Interviewer: Our target is the gas vesicle protein GvpL/GvpF from Halobacteriales: MKLHVAGTTYTGAVVDLRTRNVDGRTIAASIRGQQSVPVVSCPGPPSVYAYAGHVHPSMGLRTRTALAAAARSRGYETPQDNAITECHAQLAELECSPPELPDPIDPVPESTIDGLQEAVATHRGRLTARQAVGADDGAVQAALRDAATELSERETRQAAARETRELRRERARAYRDTLEEQRRLTDELANLRRSARATLVDRCADTFARAIEAVPGPVPDDPFDADPVTAALAVLRVAKTPAPVVLETDRFRTPAAASDCLDAPVVRC

The starting binder is a nanobody, numbered sequentially along its chain: EVQLVESGGGLVQTGDSLRLSCAASGSYFYDYYMAWFRQAPGKQRELVARVLGVSNIKYADFAKVRFTISRDTAKQTVYLQMSSLRPEDTAVYYCAVLDEEATYWGQGTQVTVSS

Backbone model:
Amino acid sequence: MKLHVAGTTYTGAVVDLRTRNVDGRTIAASIRGQQSVPVVSCPGPPSVYAYAGHVHPSMGLRTRTALAAAARSRGYETPQDNAITECHAQLAELECSPPELPDPIDPVPESTIDGLQEAVATHRGRLTARQAVGADDGAVQAALRDAATELSERETRQAAARETRELRRERARAYRDTLEEQRRLTDELANLRRSARATLVDRCADTFARAIEAVPGPVPDDPFDADPVTAALAVLRVAKTPAPVVLETDRFRTPAAASDCLDAPVVRC
Amino acid sequence: EVQLVESGGGLVQTGDSLRLSCAASGSYFYDYYMAWFRQAPGKQRELVARVLGVSNIKYADFAKVRFTISRDTAKQTVYLQMSSLRPEDTAVYYCAVLDEEATYWGQGTQVTVSS
Repeated sequence: MKLHVAGTTYTGAVVDLRTRNVDGRTIAASIRGQQSVPVVSCPGPPSVYAYAGHVHPSMGLRTRTALAAAARSRGYETPQDNAITECHAQLAELECSPPELPDPIDPVPESTIDGLQEAVATHRGRLTARQAVGADDGAVQAALRDAATELSERETRQAAARETRELRRERARAYRDTLEEQRRLTDELANLRRSARATLVDRCADTFARAIEAVPGPVPDDPFDADPVTAALAVLRVAKTPAPVVLETDRFRTPAAASDCLDAPVVRC
Repeated sequence: EVQLVESGGGLVQTGDSLRLSCAASGSYFYDYYMAWFRQAPGKQRELVARVLGVSNIKYADFAKVRFTISRDTAKQTVYLQMSSLRPEDTAVYYCAVLDEEATYWGQGTQVTVSS
């Protein structure tokens, strides 16, 4: 590794910063690419570093999750991996925004349509009566045209109102169905992730148990009951560790002993 | 947390090659899945290829012969080498990173293959 801190450049597999009053959290964040300062030149870390890349006395650890990440750093895969990818693709395609709805159209009252239909029928009857006796029908023809035109305009608006209402209901139903599918896929994804984690943990359980015995600290009857610091050190021993691990613990006699135990570059803070 | 930037798309002719790149930044780890997806107009987004680490690779059936996914962990970059391009390969190509908690998507890069 190459590390630049407070104007000093450190190189090598082991860097001891205990005399420099440096926050190990900031160094770990730079190793993970979350910060540009302090400058650290090292290989990219695997995801297990999100859990155990900074070991300190007050840490917590989701041990099974961290061990699964350690397995991933070694290139292990699970039967669920393809299904996980497919769930993500399907979730990405769901349109979960509320739908764009056309503005509602006020319907024409049925009594208005009925009244216009009656007016048209009345004018037709009057027109027929005048034609039968040869009377002038110019005013009645004009009244019929006006009534028929208004009826046509009102019927067109009523049809548009019905079509718009139907479209609004269809879009609202489709949105609800999309939200239900999003929930189903989210639940399926959570189940697949739990199963994948269990598979990875089972693959590494024996190696992890041996690592618990090999790292400095208390050895519980059940390896998964180990304290967070012991568990983190054991997880790191299982993992592929090409990037530096930041240690704020007295568990090792020397930073060099830590590097040998973990097979990792070490920054001691 | 992870930011993705795709590049390398464009207009090409049938039979041409293109190389797409996706640069990752932020809380990126080399043991995440990285994947290429594509979405043609009016179609659903579909997997093209994915990689876990450097060597665990899967391709969609349409991509197996003509496309190659690769990863440069030092540059935090994934590539899609596309050969013998056809008009049906016209789509927006998306890079994705899958961690344990979430999926991160790039903005996409347009690939257009003319006859």

How does it sit?

Designer: Every structure and outcome here is computed, and none is measured. The nanobody's CDR1 lies against the target's Gly44–Ser47 stretch, and CDR2 reaches target Glu77 and Asn82. CDR3 and the framework cover the target helix running from Thr85 to Glu93.

Interviewer: How does p.Phe29Asn + p.Arg50Tyr affect recognition of the target?

Designer: Predicted recognition suffers, so the start remains the incumbent. Binder Phe29 rests against target Arg32, Pro45, Pro46, Ser47 and Ala50, while binder Arg50 hydrogen-bonds to target Asn82. The variant cannot be placed reliably, and either mutation could be responsible.

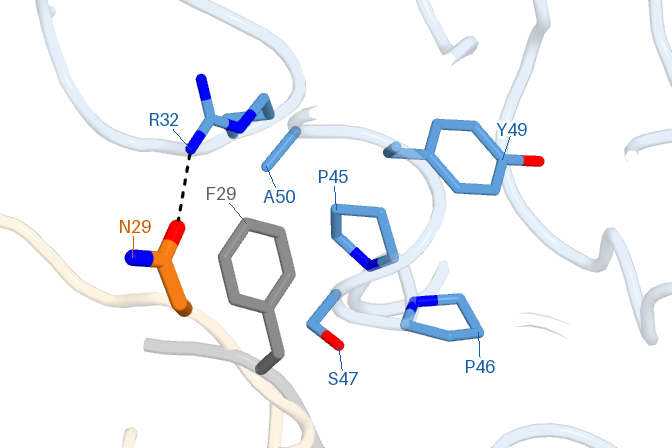
Position 29 in p.Phe29Asn near target Arg32, Pro45 and Pro46, with the old side chain gray, the new orange and the target blue. The close-ups each come from a single predicted structure, whose polar contacts are dashed; a bond that most other predictions lack is treated as absent in the text.

Interviewer: Judge p.Tyr33Lys: does binding drop?

Designer: No, predicted binding holds steady, and the incumbent stays. The CDR1 tyrosine hydrogen-bonds to and leans on target Asp81, which lysine only grazes despite its complementary charge. Binder Tyr30 gains a backbone hydrogen bond with target Pro45, possibly compensating.

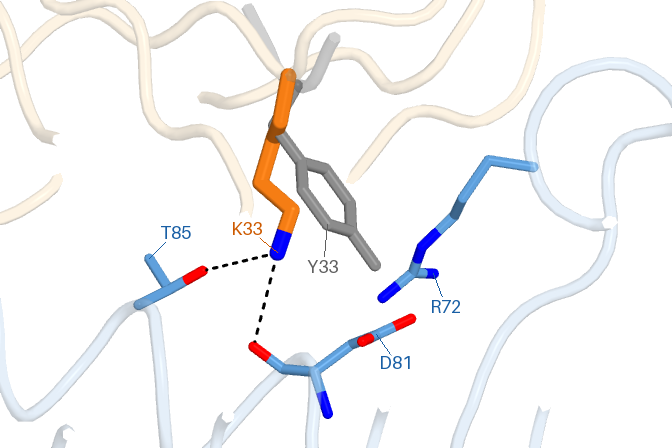
The p.Tyr33Lys site with target Arg72, Asp81 and Thr85.

Interviewer: Should p.Tyr30Thr be avoided?

Designer: Not necessarily; it is predicted to be neutral, and is not adopted. Threonine keeps this CDR1 position against target Gly44 and Pro45, trading contact with Pro46 for a backbone hydrogen bond with Pro45. The large ring seems dispensable.

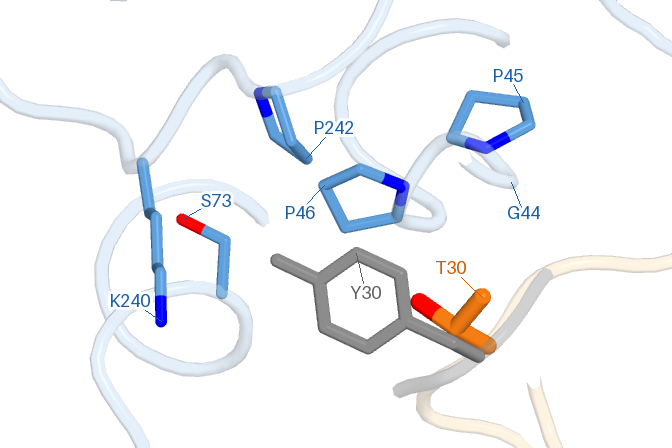
The p.Tyr30Thr site with target Gly44, Pro45 and Pro46.

Interviewer: Does p.Thr103Ser enhance binding?

Designer: Yes, in the model, making this the incumbent. In CDR3, serine still lies against target His88 but lacks threonine's hydrogen bond to it. Binder Trp105 gains contact with target Ala89, and binder Tyr30 with target Pro242, while binder Asp99 loses its bond to target Arg193. Removing a methyl group may let the neighbours settle, though the contacts offer no clear explanation.

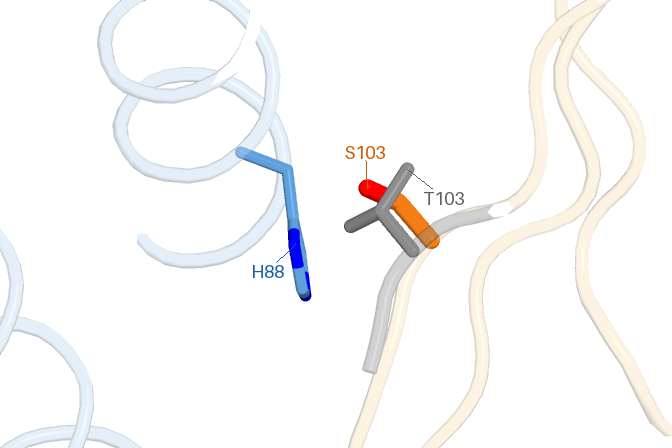
The p.Thr103Ser site with target His88.

Interviewer: Would p.Leu52Ala + p.Ser103Lys disrupt binding?

Designer: Yes, predicted binding weakens, so both are dropped. In CDR2, alanine loses leucine's contact with target Gly75. Binder Lys103 still meets target His88, but framework Gln39 loses its hydrogen bond to target Glu93. A positive charge near target Arg193 may be unwelcome, although the mutations cannot be separated.

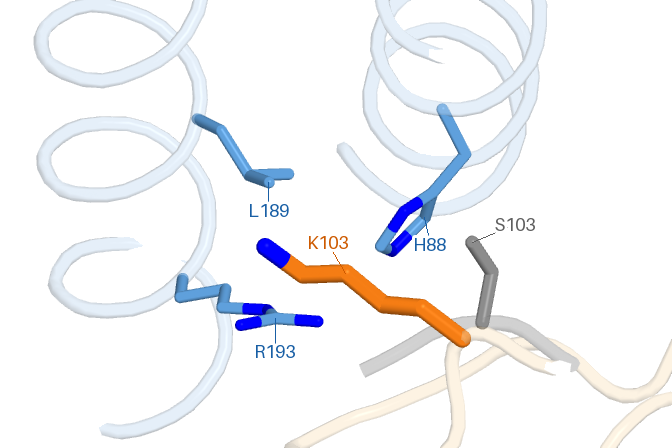
The p.Ser103Lys site with target His88, Leu189 and Arg193.

Interviewer: Does p.Phe29Tyr make it bind better?

Designer: Yes, predicted binding goes up, and the tyrosine joins Ser103 in the incumbent. It covers the same target patch as phenylalanine, from Arg32 to the prolines, Ser47 and Ala50. Aromatic rings suit proline surfaces, and a hydroxyl may suit the polar surroundings, but no new hydrogen bond accounts for the gain.

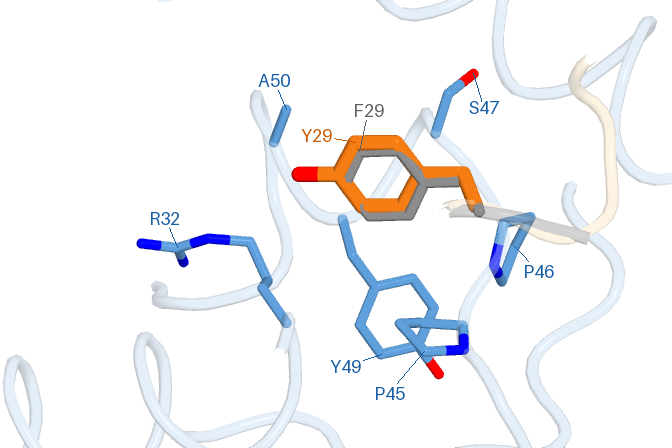
The p.Phe29Tyr site with target Arg32, Pro45, Pro46, Ser47 and Ala50.

Interviewer: What does p.Tyr30Ser + p.Asp99Gly do to recognition?

Designer: Predicted recognition improves, and both carry forward. Binder position 30 gives up packing against target Pro45, Pro46, Ser73 and Pro242. Serine instead hydrogen-bonds to the backbone of target Gly44 and Pro45, keeping the existing backbone-to-backbone bond too. In CDR3, Gly99 only brushes target His88, where Asp99 makes a backbone hydrogen bond. Serine's snug polar fit is a plausible cause, but neither mutation is isolated.

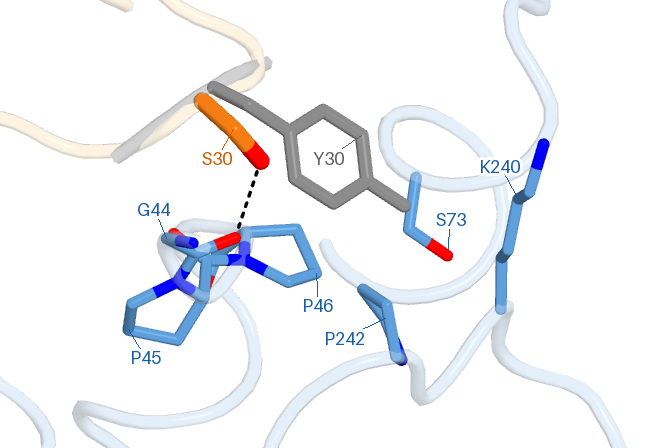
The p.Tyr30Ser site with target Gly44, Pro45, Ser73 and Pro242.

Interviewer: Take p.Tyr32Asp: does binding fall?

Designer: Yes, the prediction is weaker, so the incumbent stands. This CDR1 tyrosine only skims target Ser47, and aspartate has no lasting contact. Binder Tyr29 also loses touch with target Ala50, suggesting that the ring at 32 helps support the loop.

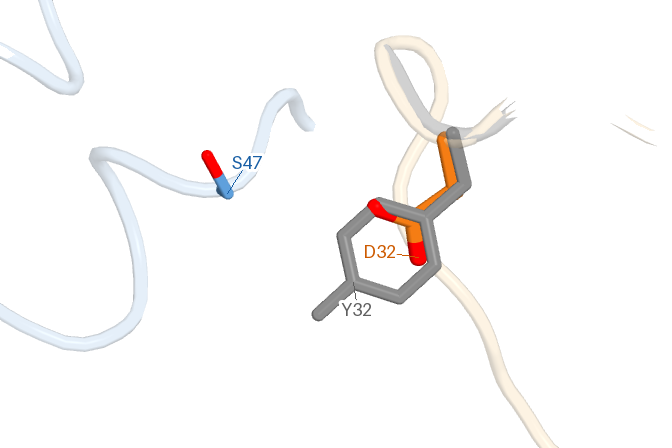
The p.Tyr32Asp site with target Ser47.

Interviewer: Is p.Asp31Gln one to avoid?

Designer: Yes, predicted binding drops sharply, and Asp31 stays. This CDR1 aspartate nestles against target Pro46 and Ser47, hydrogen-bonding to both the side chain and backbone of Ser47. Glutamine merely rests on Ser47, and binder Glu100 loses its salt bridge with target Arg72. New hydrogen bonds elsewhere do not compensate. The site appears to need the short carboxylate's geometry.

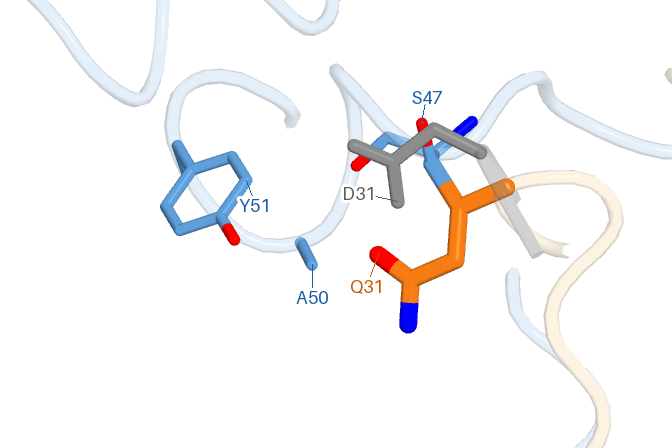
The p.Asp31Gln site with target Ser47, Ala50 and Tyr51, the old binder overlaid on the new pose.

Interviewer: Does p.Tyr32Asp + p.Lys58Tyr strengthen binding?

Designer: No, it reduces predicted binding, and neither is kept. Binder Asp32 again finds no stable partner. Binder Tyr58 lies against target Asn82 without lysine's hydrogen bond, while binder Arg50 gains one there. Since p.Tyr32Asp is unfavorable alone, this says little about Tyr58.

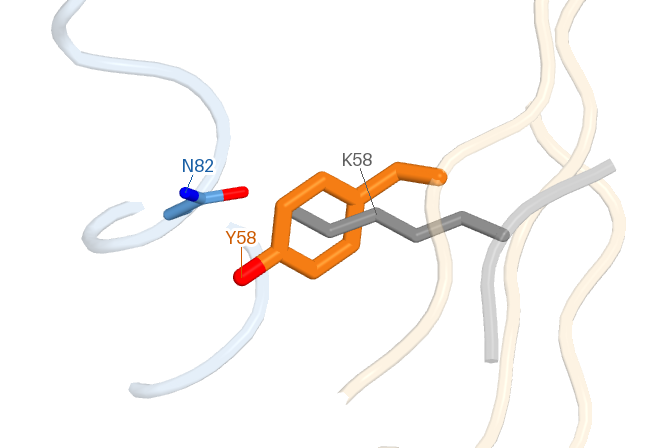
The p.Lys58Tyr site with target Asn82.

Interviewer: Would p.Tyr33Pro + p.Lys58Tyr disturb binding?

Designer: Yes, modelled binding declines, leaving the incumbent unchanged. Binder Tyr33 now hydrogen-bonds to target Glu77, and binder Lys58 to target Asn82; neither replacement holds a contact. The salt bridge from binder Glu100 to target Arg72 also goes. Proline may constrain CDR1 awkwardly, but Tyr58 could share the blame.

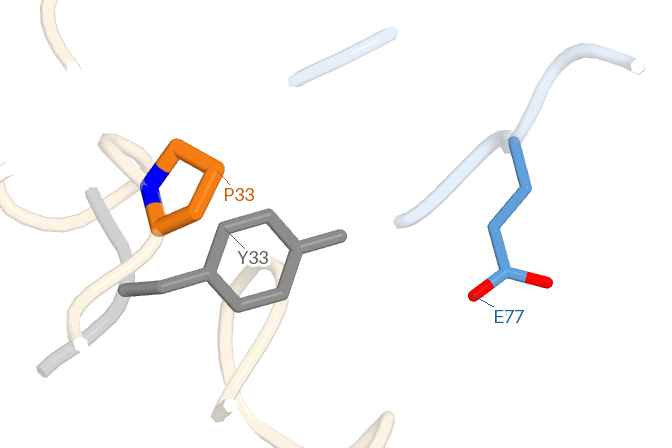
The p.Tyr33Pro site with target Glu77.

Interviewer: Does p.Tyr32Phe + p.Leu52Gly bind better?

Designer: Yes, predicted binding rises, and this becomes the incumbent. Binder Phe32 skims target Ser47 just as tyrosine does, and position 52 has no persistent contact before or after. The gains are elsewhere in CDR2: Val54 meets target Arg74, Arg50 hydrogen-bonds to target Asn82, and Asn56 to target Glu77. Glycine may let that loop settle closer, though the credit cannot be divided.

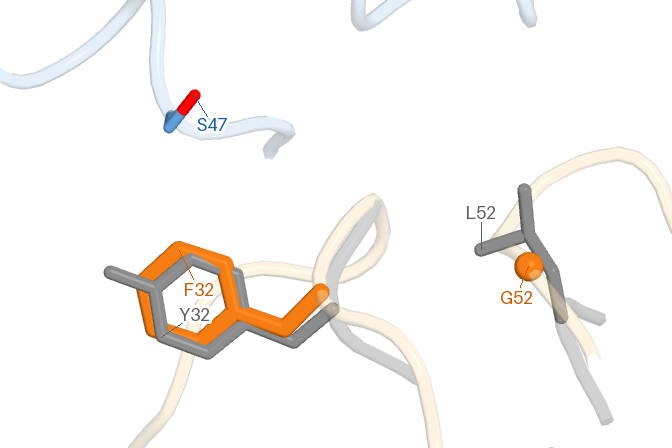
The p.Tyr32Phe + p.Leu52Gly mutations with target Ser47.

Interviewer: What is the effect of p.Leu98Ser + p.Gly99Tyr on recognition?

Designer: Predicted recognition suffers badly, so both are discarded. Binder Leu98 packs against target His88, which serine hardly reaches. Binder Gly99, here making a backbone hydrogen bond to that histidine, becomes a tyrosine lying against target Ser47. Binder Ser27 also lets go of target Arg32 and Gly33. Lost packing, added bulk or both may shift the pose.

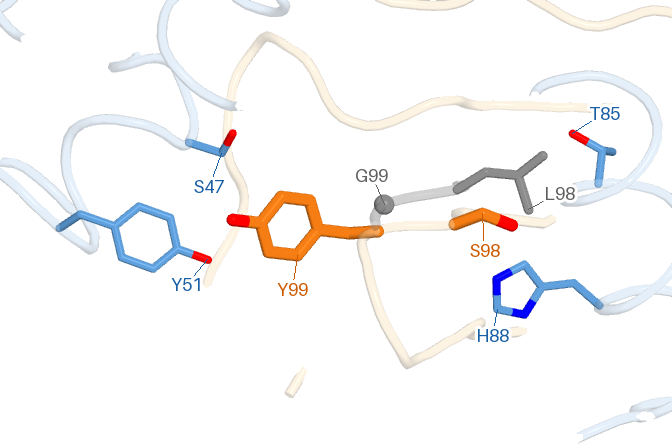
The p.Leu98Ser + p.Gly99Tyr mutations with target Ser47, Tyr51, Thr85 and His88.

Interviewer: With p.Tyr33Asn, does binding drop?

Designer: No, it is expected to hold steady, and the incumbent keeps tyrosine. Asparagine loses the hydrogen bond to target Glu77 and makes no regular contact. Together with the lysine result, that suggests binder position 33 contributes little directly.

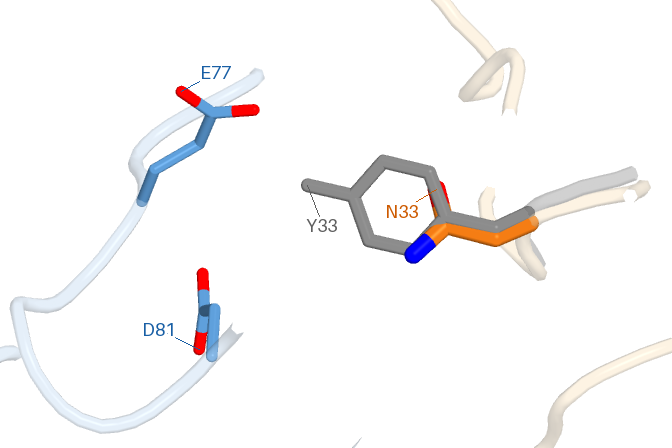
The p.Tyr33Asn site with target Glu77 and Asp81.

Interviewer: Should we avoid p.Tyr29Ile?

Designer: Yes, predicted binding drops, so tyrosine stays. Isoleucine loses hold of the whole target patch around Pro45 and Pro46. Binder Ser27 and Ser30 lose hydrogen bonds to the target backbone, while binder Tyr28 moves against target Gly44 and Pro45. Hydrophobicity alone seems insufficient; a flat ring probably keeps CDR1 seated.

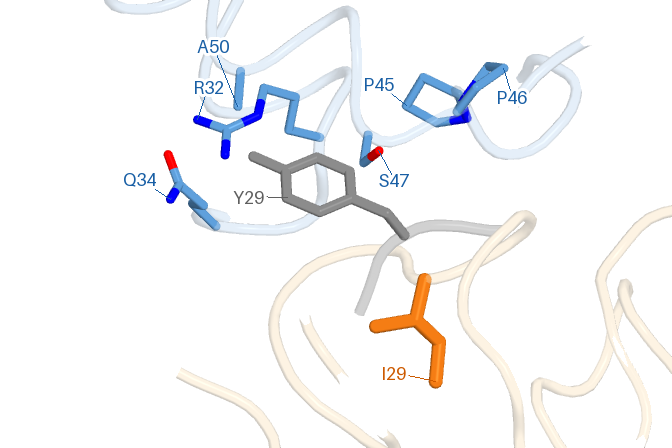
The p.Tyr29Ile site with target Arg32, Pro45, Pro46 and Ser47.

Interviewer: Which design comes out best?

Designer: The one carrying p.Phe29Tyr + p.Tyr30Ser + p.Tyr32Phe + p.Leu52Gly + p.Asp99Gly + p.Thr103Ser. It is predicted to bind far better than the start, with a confidently modelled interface.

Its sequence is: EVQLVESGGGLVQTGDSLRLSCAASGSYYSDFYMAWFRQAPGKQRELVARVGGVSNIKYADFAKVRFTISRDTAKQTVYLQMSSLRPEDTAVYYCAVLGEEASYWGQGTQVTVSS

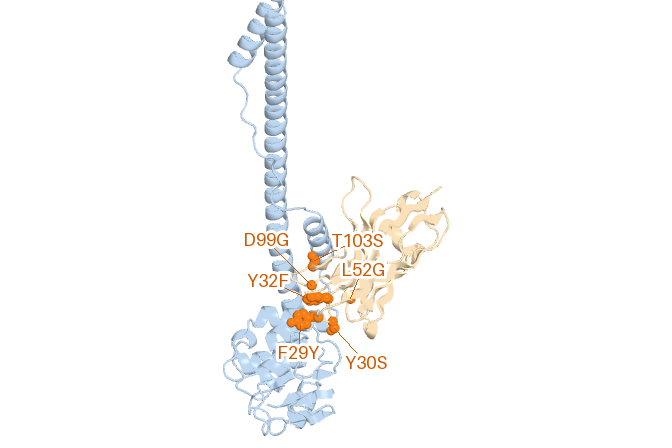
The final complex, with the target pale blue, the binder pale orange and side chains that differ from the start as orange spheres.

Interviewer: So what does this target want from a binder?

Designer: In CDR1, the predictions favor an aromatic ring at 29, preferably tyrosine, over the target's prolines, and aspartate at 31 gripping target Ser47. Serine fits at 30, beside the target backbone. Position 32 does well with a ring, while 33 tolerates lysine or asparagine.

Around target His88, they favor binder Leu98 with small residues at 99 and 103. Framework Phe37 and Trp105 pack along the same helix, and binder Glu100 pairs with target Arg72. In CDR2, polar Arg50 and Asn56 meet target Glu77, with Arg50 and Lys58 reaching target Asn82. Glycine at 52, like Ser30, Phe32 and Gly99, has support only as part of a pair.

The predictions argue against isoleucine at 29, aspartate at 32 and, especially, glutamine at 31 or Ser98 combined with Tyr99. Asn29, Pro33, Tyr50, Ala52, Tyr58 and Lys103 in the binder also warrant caution, though each appears only alongside another mutation.